Student: Which part of the EH domain-containing protein from Rotaria sp. Silwood1 does this 65-residue minibinder cover? These are the two sequences.
Target: MFSRLLKPIVIPPSPLTSTIRSKYLQQFHLLVDVTKYGFMNGIQAKNILQQTGLSQMLLHQIGNLADHDKDDRLTPDEFVFAMHYCDIDGYKELQQHRQLLREQEKRVEREREERECKRELELQKQKQKDNQKHKKQMEFERQLKRERQMEQPKEEERRKLFEQRETARKEIEYKSRLEWERQHMQELTTQ
Starting binder: SEEEFEEEEERYYRRQARELEKTISRLNRRVEKAKAAGDTKRVQRLATKLLAAEFKLRRIEAVLQ

Structure prediction before any mutation:
Amino acid sequence: MFSRLLKPIVIPPSPLTSTIRSKYLQQFHLLVDVTKYGFMNGIQAKNILQQTGLSQMLLHQIGNLADHDKDDRLTPDEFVFAMHYCDIDGYKELQQHRQLLREQEKRVEREREERECKRELELQKQKQKDNQKHKKQMEFERQLKRERQMEQPKEEERRKLFEQRETARKEIEYKSRLEWERQHMQELTTQ
Amino acid sequence: SEEEFEEEEERYYRRQARELEKTISRLNRRVEKAKAAGDTKRVQRLATKLLAAEFKLRRIEAVLQ
Repeated sequence: MFSRLLKPIVIPPSPLTSTIRSKYLQQFHLLVDVTKYGFMNGIQAKNILQQTGLSQMLLHQIGNLADHDKDDRLTPDEFVFAMHYCDIDGYKELQQHRQLLREQEKRVEREREERECKRELELQKQKQKDNQKHKKQMEFERQLKRERQMEQPKEEERRKLFEQRETARKEIEYKSRLEWERQHMQELTTQ
Repeated sequence: SEEEFEEEEERYYRRQARELEKTISRLNRRVEKAKAAGDTKRVQRLATKLLAAEFKLRRIEAVLQ
């Protein structure tokens, strides 16, 4: 479905029709007591146009274009033209605002994707550190095991050598004791 | 996605339009009550609020067409 791809951002406002004009005149009559005044004064007009939310520069330009007789007062017809100009410029401002919101949303989505990518990269770095620690631990254990295996034969050889020396020492003692006993017996017979 | 963003944007503006329509309806009733009471200053204050709300609604309707 491609029905939404080619829509304009906003639809331009209609020309000033009799229906729109009548609506603005009804608004004028609510804002101004026509039985006392036939016009809207400049202070009141500025306050009302400010309610449109348009910038001060645009409102000043619209007021100047609508105030044909340059007396800082708005007749009902001048008010109608001022409100119509506000609709035209409001359409332009709405287009710009909507485009800005679309750009902001795209930026927010991009930032979210960047944060997810950074989080994933940090997780991979931590896994690599853990694996490297594990490898170093295994190498250390292998080295310790190798040292024990090389030391066992040396320990066994030292133990055998010690036993040989003890056996020889005991034989010398035994023979010395036997020789002493033999000499003692000879002395008893001589004579 | 761009389609998901456009749908969310449309829902936002439709919600704003509905809220503004309710506000305009309430303001119209209050204007009629103030007129009946002869409270000219209150009619003028409410008419200013009504003008602002109707202007905002016209802008949103231009988007939703």

Tutor: It covers a helical surface with two characters. One part is mostly greasy, with Leu30, Leu31, Ile48, Phe79 and Met83, and polar Gln27 and Gln51 among them. The other runs past Asp87 and Tyr91 to a charged stretch: Arg98, Arg102, Glu105 and Lys106. The binder's second helix lies mainly on the first part, while its first helix reaches the charges. All structures and effects here are computed, not measured, and may be mistaken. The starting design is our first baseline.

Student: Step 1 is Phe55His, on the binder's second helix. What happens?

Tutor: Phe55His is expected to hurt binding. Phe55 packs against target Thr52, Cys86 and Asp87. With His55 the model finds no dependable placement, so there are no new contacts to read. Histidine's smaller, more polar ring probably fills this spot less well. The baseline stays.

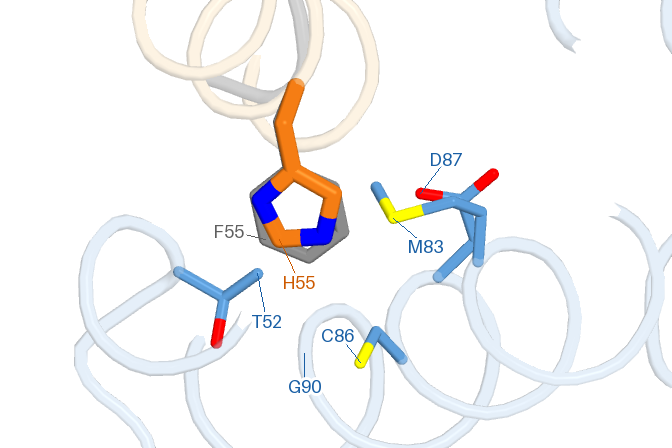
Close-up of Phe55His, old side chain gray and new one orange, with target Thr52, Met83, Cys86, Asp87 and Gly90 in blue. These views use one predicted model apiece and draw its polar contacts as dashes; only those that persist from model to model count as bonds in the text.

Student: Step 2 joins Val31Ile/Thr48Ile, one change on each helix. How does the pair compare?

Tutor: Val31Ile/Thr48Ile is predicted to be tolerated, with no real gain. Residue 31 grazes target Leu30 before and after, and residue 48 still packs on Gln51. Elsewhere, binder Tyr13 gains packing on Leu94 while Gln44 loses Leu31. Those shifts may roughly cancel. The baseline is unchanged.

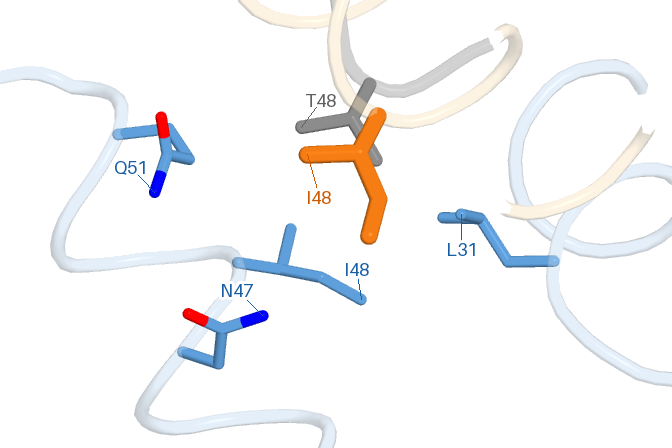
Close-up of Thr48Ile with target Leu31, Asn47, Ile48 and Gln51.

Student: Step 3 is Glu3Ala/Ala47Gly, the first on helix 1 and the second on helix 2. Does it matter?

Tutor: Glu3Ala/Ala47Gly is predicted to leave binding about the same. Glu3 only grazes target Arg4, and Ala3 has no lasting contact. Ala47 packs on Leu30 and Leu31, which Gly47 merely brushes. Alanine is small, so perhaps little is lost with it. We keep the baseline.

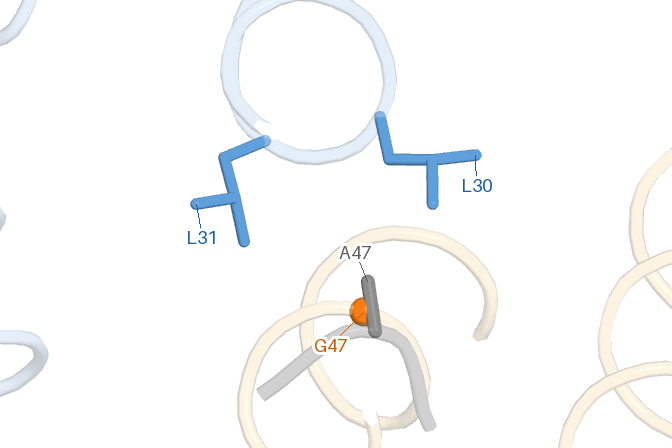
Close-up of Ala47Gly with target Leu30 and Leu31.

Student: Step 4 pairs Tyr13Phe/Arg59Tyr, on helix 1 and helix 2. What is the prediction?

Tutor: Tyr13Phe/Arg59Tyr is predicted to impair binding. Before, Tyr13 lightly touches target Arg98, and the Arg59 side chain hydrogen-bonds to the backbone of Thr52. Afterwards the binder has no reliable placement, so the contacts can't show which change does the harm. The baseline stands.

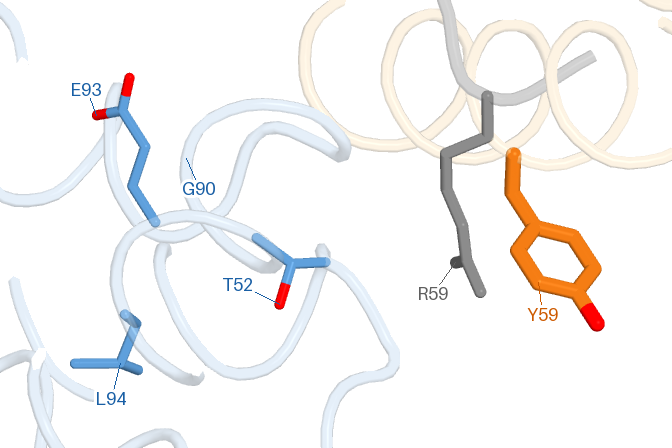
Close-up of Arg59Tyr with target Thr52, Gly90, Glu93 and Leu94.

Student: Step 5 is Phe5Glu/Glu21Lys, both on the first helix. What do these charge changes do?

Tutor: Phe5Glu/Glu21Lys is expected to make little difference. Phe5 packs on target Arg102 and Glu105; Glu5 holds nothing steadily. Residue 21 has no steady contact either way. Salt bridges from Glu2 to Lys106 and from Glu9 to Arg102 also disappear, so the contacts don't explain why the pair costs so little. The baseline remains.

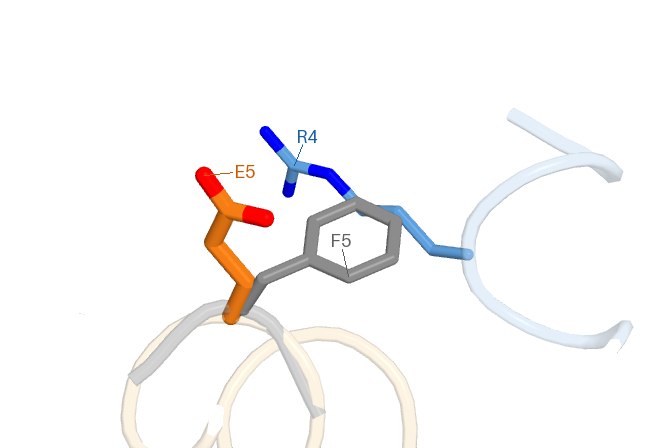
Close-up of Phe5Glu, the old binder laid onto the new pose, with target Arg4.

Student: Step 6 tries Phe5Arg alone at that same position. Is arginine any different?

Tutor: Phe5Arg is predicted to be neutral too. Arg5 swaps the packing on Arg102 and Glu105 for a salt bridge with Glu105, a natural match of opposite charges. Binder Arg58 gains packing on Asp87, but Glu2 loses its salt bridge with Lys106. These gains and losses may balance. The baseline doesn't move.

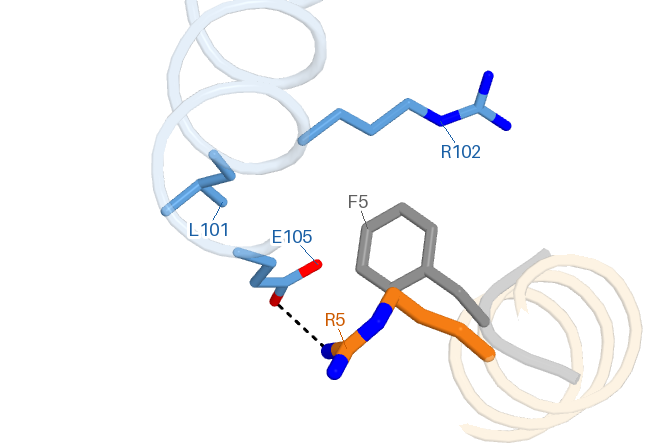
Close-up of Phe5Arg with target Leu101, Arg102 and Glu105.

Student: Step 7 is Glu6Arg, next door on helix 1. What does reversing the charge do?

Tutor: Glu6Arg is predicted to be tolerated. Glu6 lightly touches target Arg4 and Arg102, whereas Arg6 has no steady contact, perhaps because like charges repel. The salt bridges from Glu2 to Lys106 and Glu9 to Arg102 are lost as well, and the contacts don't say why this has no clear cost. The baseline is kept.

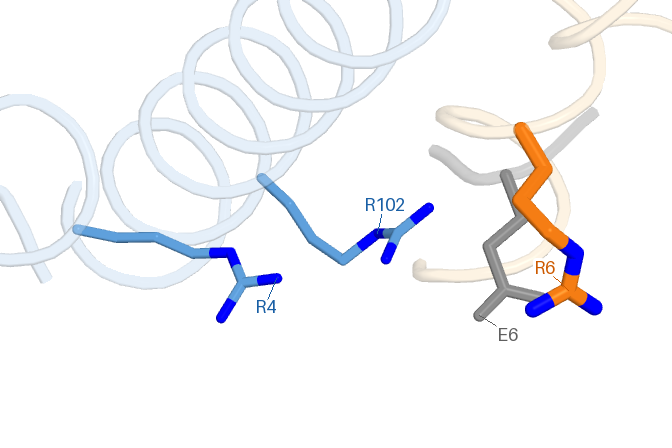
Close-up of Glu6Arg with target Arg4 and Arg102.

Student: Step 8 combines Glu3Met on helix 1 with Leu51Ala on helix 2. How do they fare?

Tutor: Glu3Met/Leu51Ala is expected to be a weaker binder. Leu51 packs on target Gln27, Ile48, Phe79 and Met83, while Glu3 only grazes Arg4. The new model has no trustworthy placement. Alanine's smaller side chain may leave the greasy patch underfilled, though the pair doesn't isolate that change. The baseline holds.

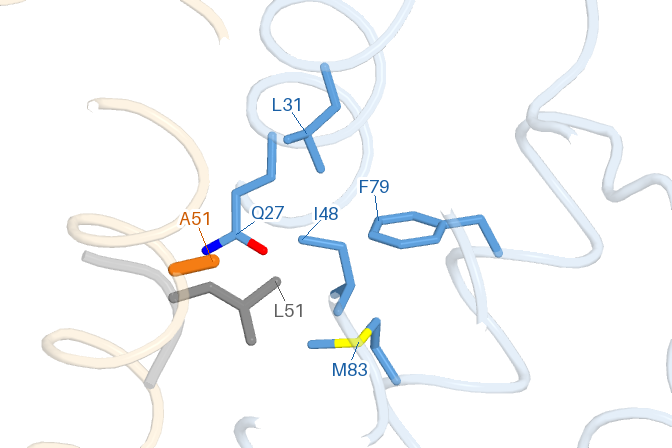
Close-up of Leu51Ala with target Gln27, Leu31, Ile48, Phe79 and Met83.

Student: Step 9 is Glu54Gly/Gln65Ala, on helix 2 and in the loop at the binder's end. What follows?

Tutor: Glu54Gly/Gln65Ala is predicted to change almost nothing. Glu54 gives up a hydrogen bond to target Gln27, and residue 65 gives up a light touch on Ile11. Neither replacement makes a steady contact. Those polar contacts may therefore be worth little in the model. The baseline stays put.

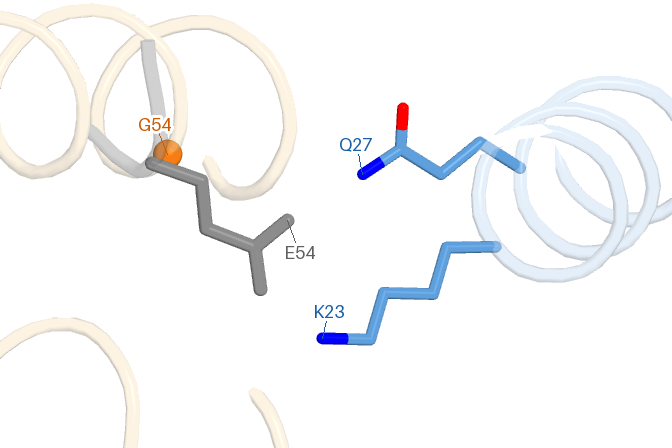
Close-up of Glu54Gly with target Lys23 and Gln27.

Student: Step 10 is Ala62Leu, near the end of the second helix. What does the larger side chain do?

Tutor: Ala62Leu is predicted to improve binding. In the baseline, residue 62 makes a backbone-to-backbone hydrogen bond with target Ile11. Leu62 instead packs its side chain on Tyr91. A bigger greasy group against an aromatic one is a plausible source of the gain. This change is carried forward, making a new baseline.

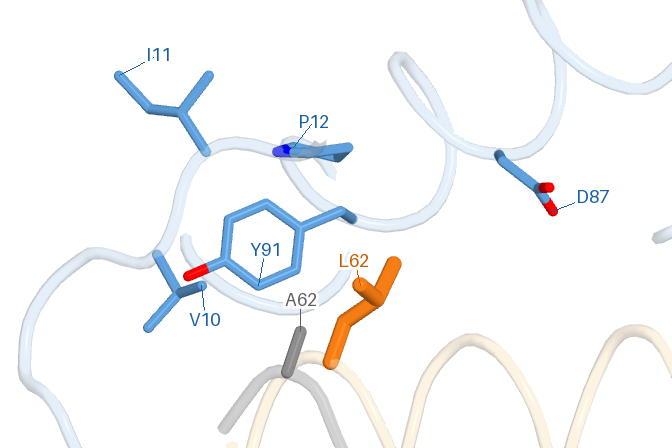
Close-up of Ala62Leu with target Val10, Ile11, Pro12, Asp87 and Tyr91.

Student: Step 11 is Leu51Tyr/Val63Ser, both on helix 2. How does it compare with the new baseline?

Tutor: Leu51Tyr/Val63Ser is predicted to be damaging. Tyr51 still packs on target Ile48 and Met83, and adds Gln51 and Thr52, but loses Gln27 and Phe79. Val63 packs on Leu94 and Arg98; the smaller, polar Ser63 only skims them and Pro8. Either change could contribute. The Leu62 baseline remains.

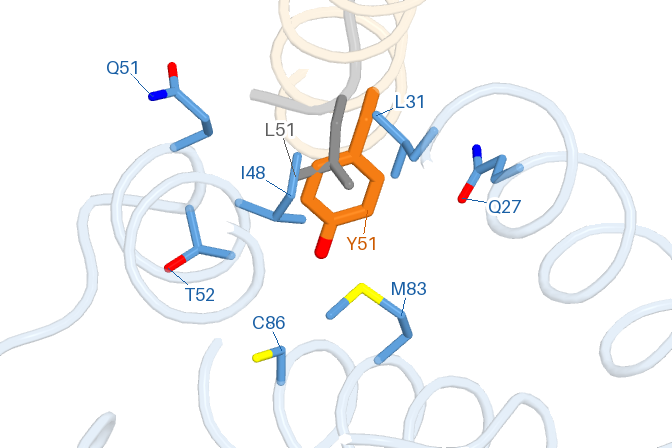
Close-up of Leu51Tyr with target Gln27, Leu31, Ile48, Gln51, Thr52, Met83 and Cys86.

Student: Step 12 is Tyr13Met/Leu64Phe, on helix 1 and helix 2. What is expected?

Tutor: Tyr13Met/Leu64Phe is predicted to destabilize the complex. Tyr13 packs on target Arg98, and Met13 loses that contact. Leu64 goes from a light touch on Leu5 to nothing steady. Losing the aromatic ring beside arginine may matter, but the two changes aren't separated. The baseline is retained.

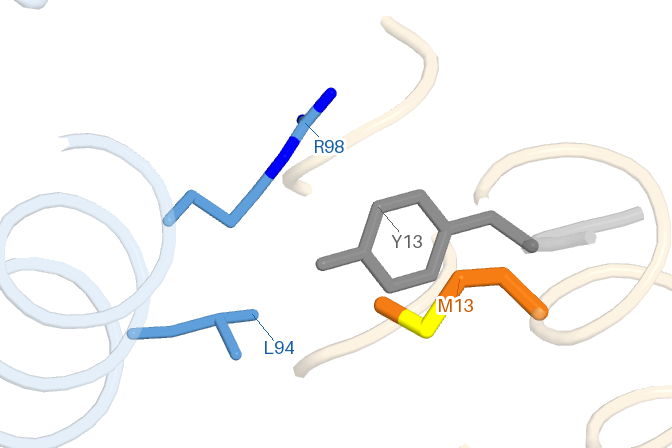
Close-up of Tyr13Met with target Leu94 and Arg98.

Student: Step 13 is Ala52Asp, in the middle of helix 2. Can the site take a charge?

Tutor: Ala52Asp is expected to hurt badly, a large predicted loss. Ala52 packs on target Gln51, and with Asp52 the model has no dependable placement at all. The likely reason is that a bulkier, charged group doesn't suit this close contact. The baseline is untouched.

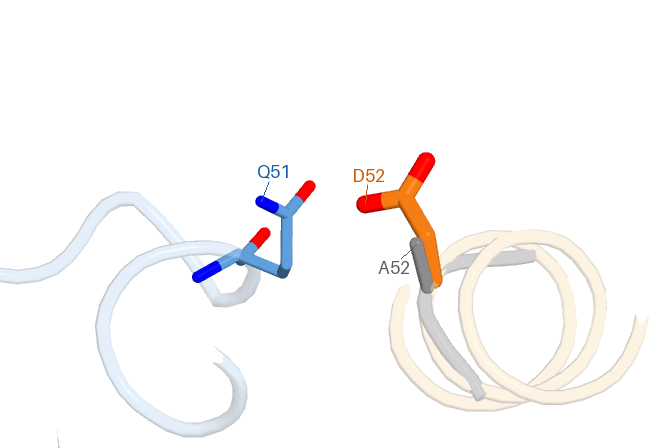
Close-up of Ala52Asp with target Gln51.

Student: Step 14 pairs Lys35Gly on helix 1 with Leu62Met on helix 2. What comes of it?

Tutor: Lys35Gly/Leu62Met is expected to be a weaker binder. Lys35 loses a light touch on target Leu30. Met62 keeps Tyr91 and adds Asp87, so its own contacts don't explain the decline. Gln44 also loses packing on Leu31, and Thr48 on Ile48. The blame can't be assigned, and the baseline keeps Leu62.

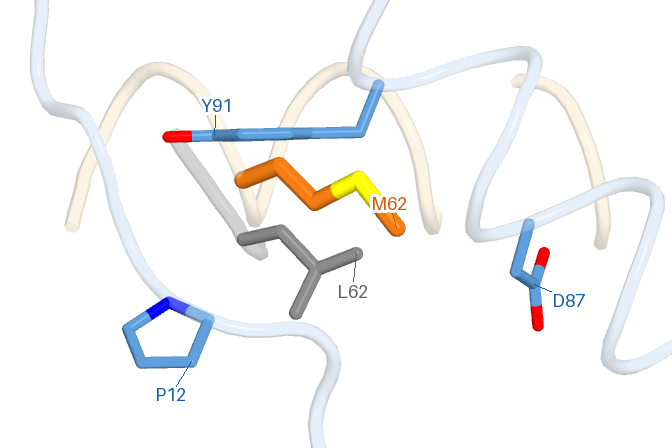
Close-up of Leu62Met with target Pro12, Asp87 and Tyr91.

Student: Step 15 is Leu51Lys, back on helix 2. What does lysine do there?

Tutor: Leu51Lys is predicted to impair binding severely. Leu51 packs on target Gln27, Ile48, Phe79 and Met83, and the lysine version has no credible placement. A positive charge is probably a poor fit for so greasy a patch. The baseline carries on.

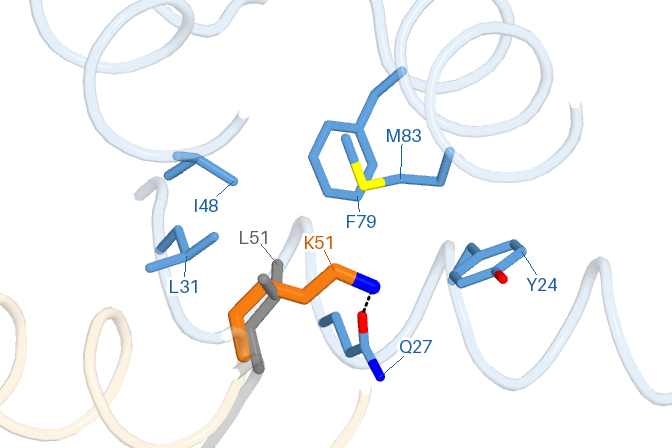
Close-up of Leu51Lys with target Tyr24, Gln27, Leu31, Ile48, Phe79 and Met83.

Student: Step 16 is Glu8Arg/Gln44Trp, on helix 1 and helix 2. How does this pair do?

Tutor: Glu8Arg/Gln44Trp is predicted to be advantageous. Residue 8 goes from no steady contact to a salt bridge with target Glu105. Gln44 packs on Leu31 and its side chain hydrogen-bonds to that residue's backbone; Trp44 keeps only the packing. Phe5 gains Leu101, while Thr48 loses Ile48. The new charge pairing may help, but the credit can't be divided. Both changes join the baseline.

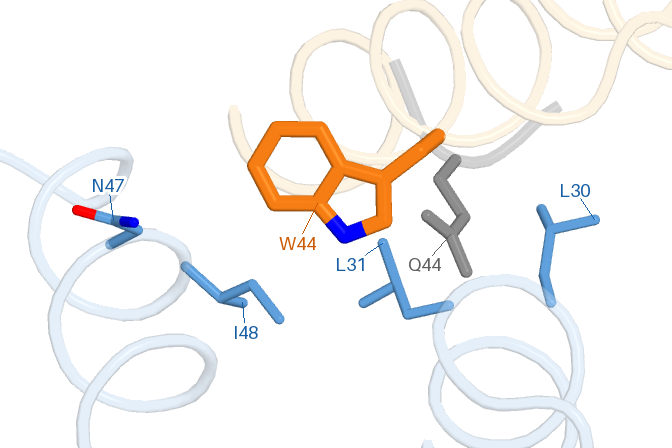
Close-up of Gln44Trp with target Leu30, Leu31, Asn47 and Ile48.

Student: Step 17 is Thr23Ile/Arg59Met, on helix 1 and helix 2. What does the model say?

Tutor: Thr23Ile/Arg59Met is predicted to stabilize the complex. Residue 23 has no steady target contact before or after. Arg59 packs on target Gly90, and Met59 packs on Asp87, Gly90 and Tyr91. That wider packing may account for the gain, though Thr23Ile isn't ruled out. Both changes enter the baseline.

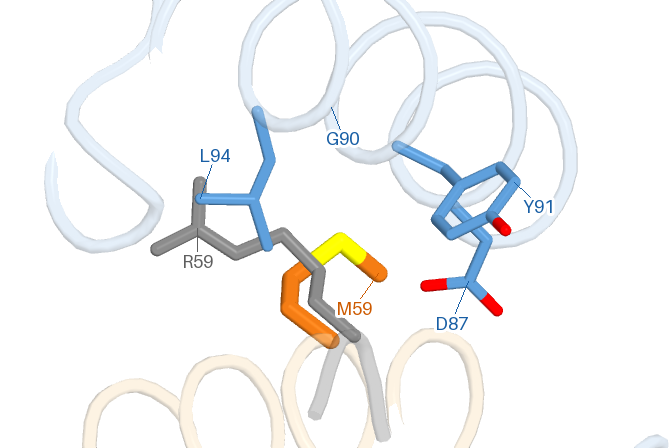
Close-up of Arg59Met with target Asp87, Gly90, Tyr91 and Leu94.

Student: Step 18 is Glu2Asp/Thr48Met, on helix 1 and helix 2. Where does it land?

Tutor: Glu2Asp/Thr48Met is predicted to be level with the baseline. Asp2, with its shorter side chain, only grazes target Lys106, where Glu2 forms a salt bridge. Met48 packs on Leu31, Asn47, Ile48 and Gln51, which Thr48 just touches, but Leu51 loses Ile48. Gains and losses may offset. Neither change is adopted.

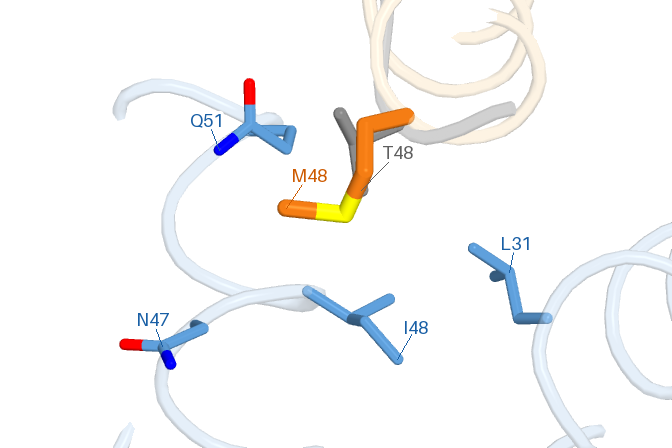
Close-up of Thr48Met with target Leu31, Asn47, Ile48 and Gln51.

Student: Which design is best overall, then?

Tutor: The step 17 baseline, carrying Glu8Arg, Thr23Ile, Gln44Trp, Arg59Met and Ala62Leu. It is predicted to bind far better than the starting design.
Final binder: SEEEFEEREERYYRRQARELEKIISRLNRRVEKAKAAGDTKRVWRLATKLLAAEFKLRMIELVLQ

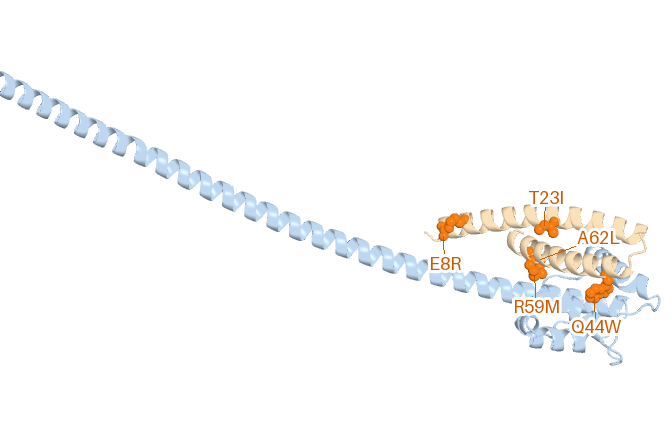
The whole final complex, target pale blue and binder pale orange, with side chains that differ from the start as orange spheres.

Student: So what does this target want from a binder?

Tutor: The predictions favor a greasy second helix. Position 51 carries much of the interface and favors leucine: lysine is strongly disfavored, and alanine and tyrosine also lose, though each came with another change. Position 55 favors phenylalanine over histidine against Thr52, Cys86 and Asp87. Position 52 favors a small, uncharged residue such as alanine; aspartate is to be avoided.

Around Tyr91, leucine at 62 is favored over alanine. Methionine at 59 looks promising and tyrosine doesn't, but both were tested in pairs. Valine at 63 and tryptophan at 44 are sensible choices with the same doubt.

On the first helix, the predictions favor charges that complement the target's: Arg8 with Glu105, Glu9 with Arg98, and Glu2 with Lys106, although losing the Glu2 contact often costs little. Tyr13 is worth keeping beside Arg98, since both paired replacements lose. Positions 5, 6, 48 and 54 appear forgiving, so they are less likely places to find a large gain.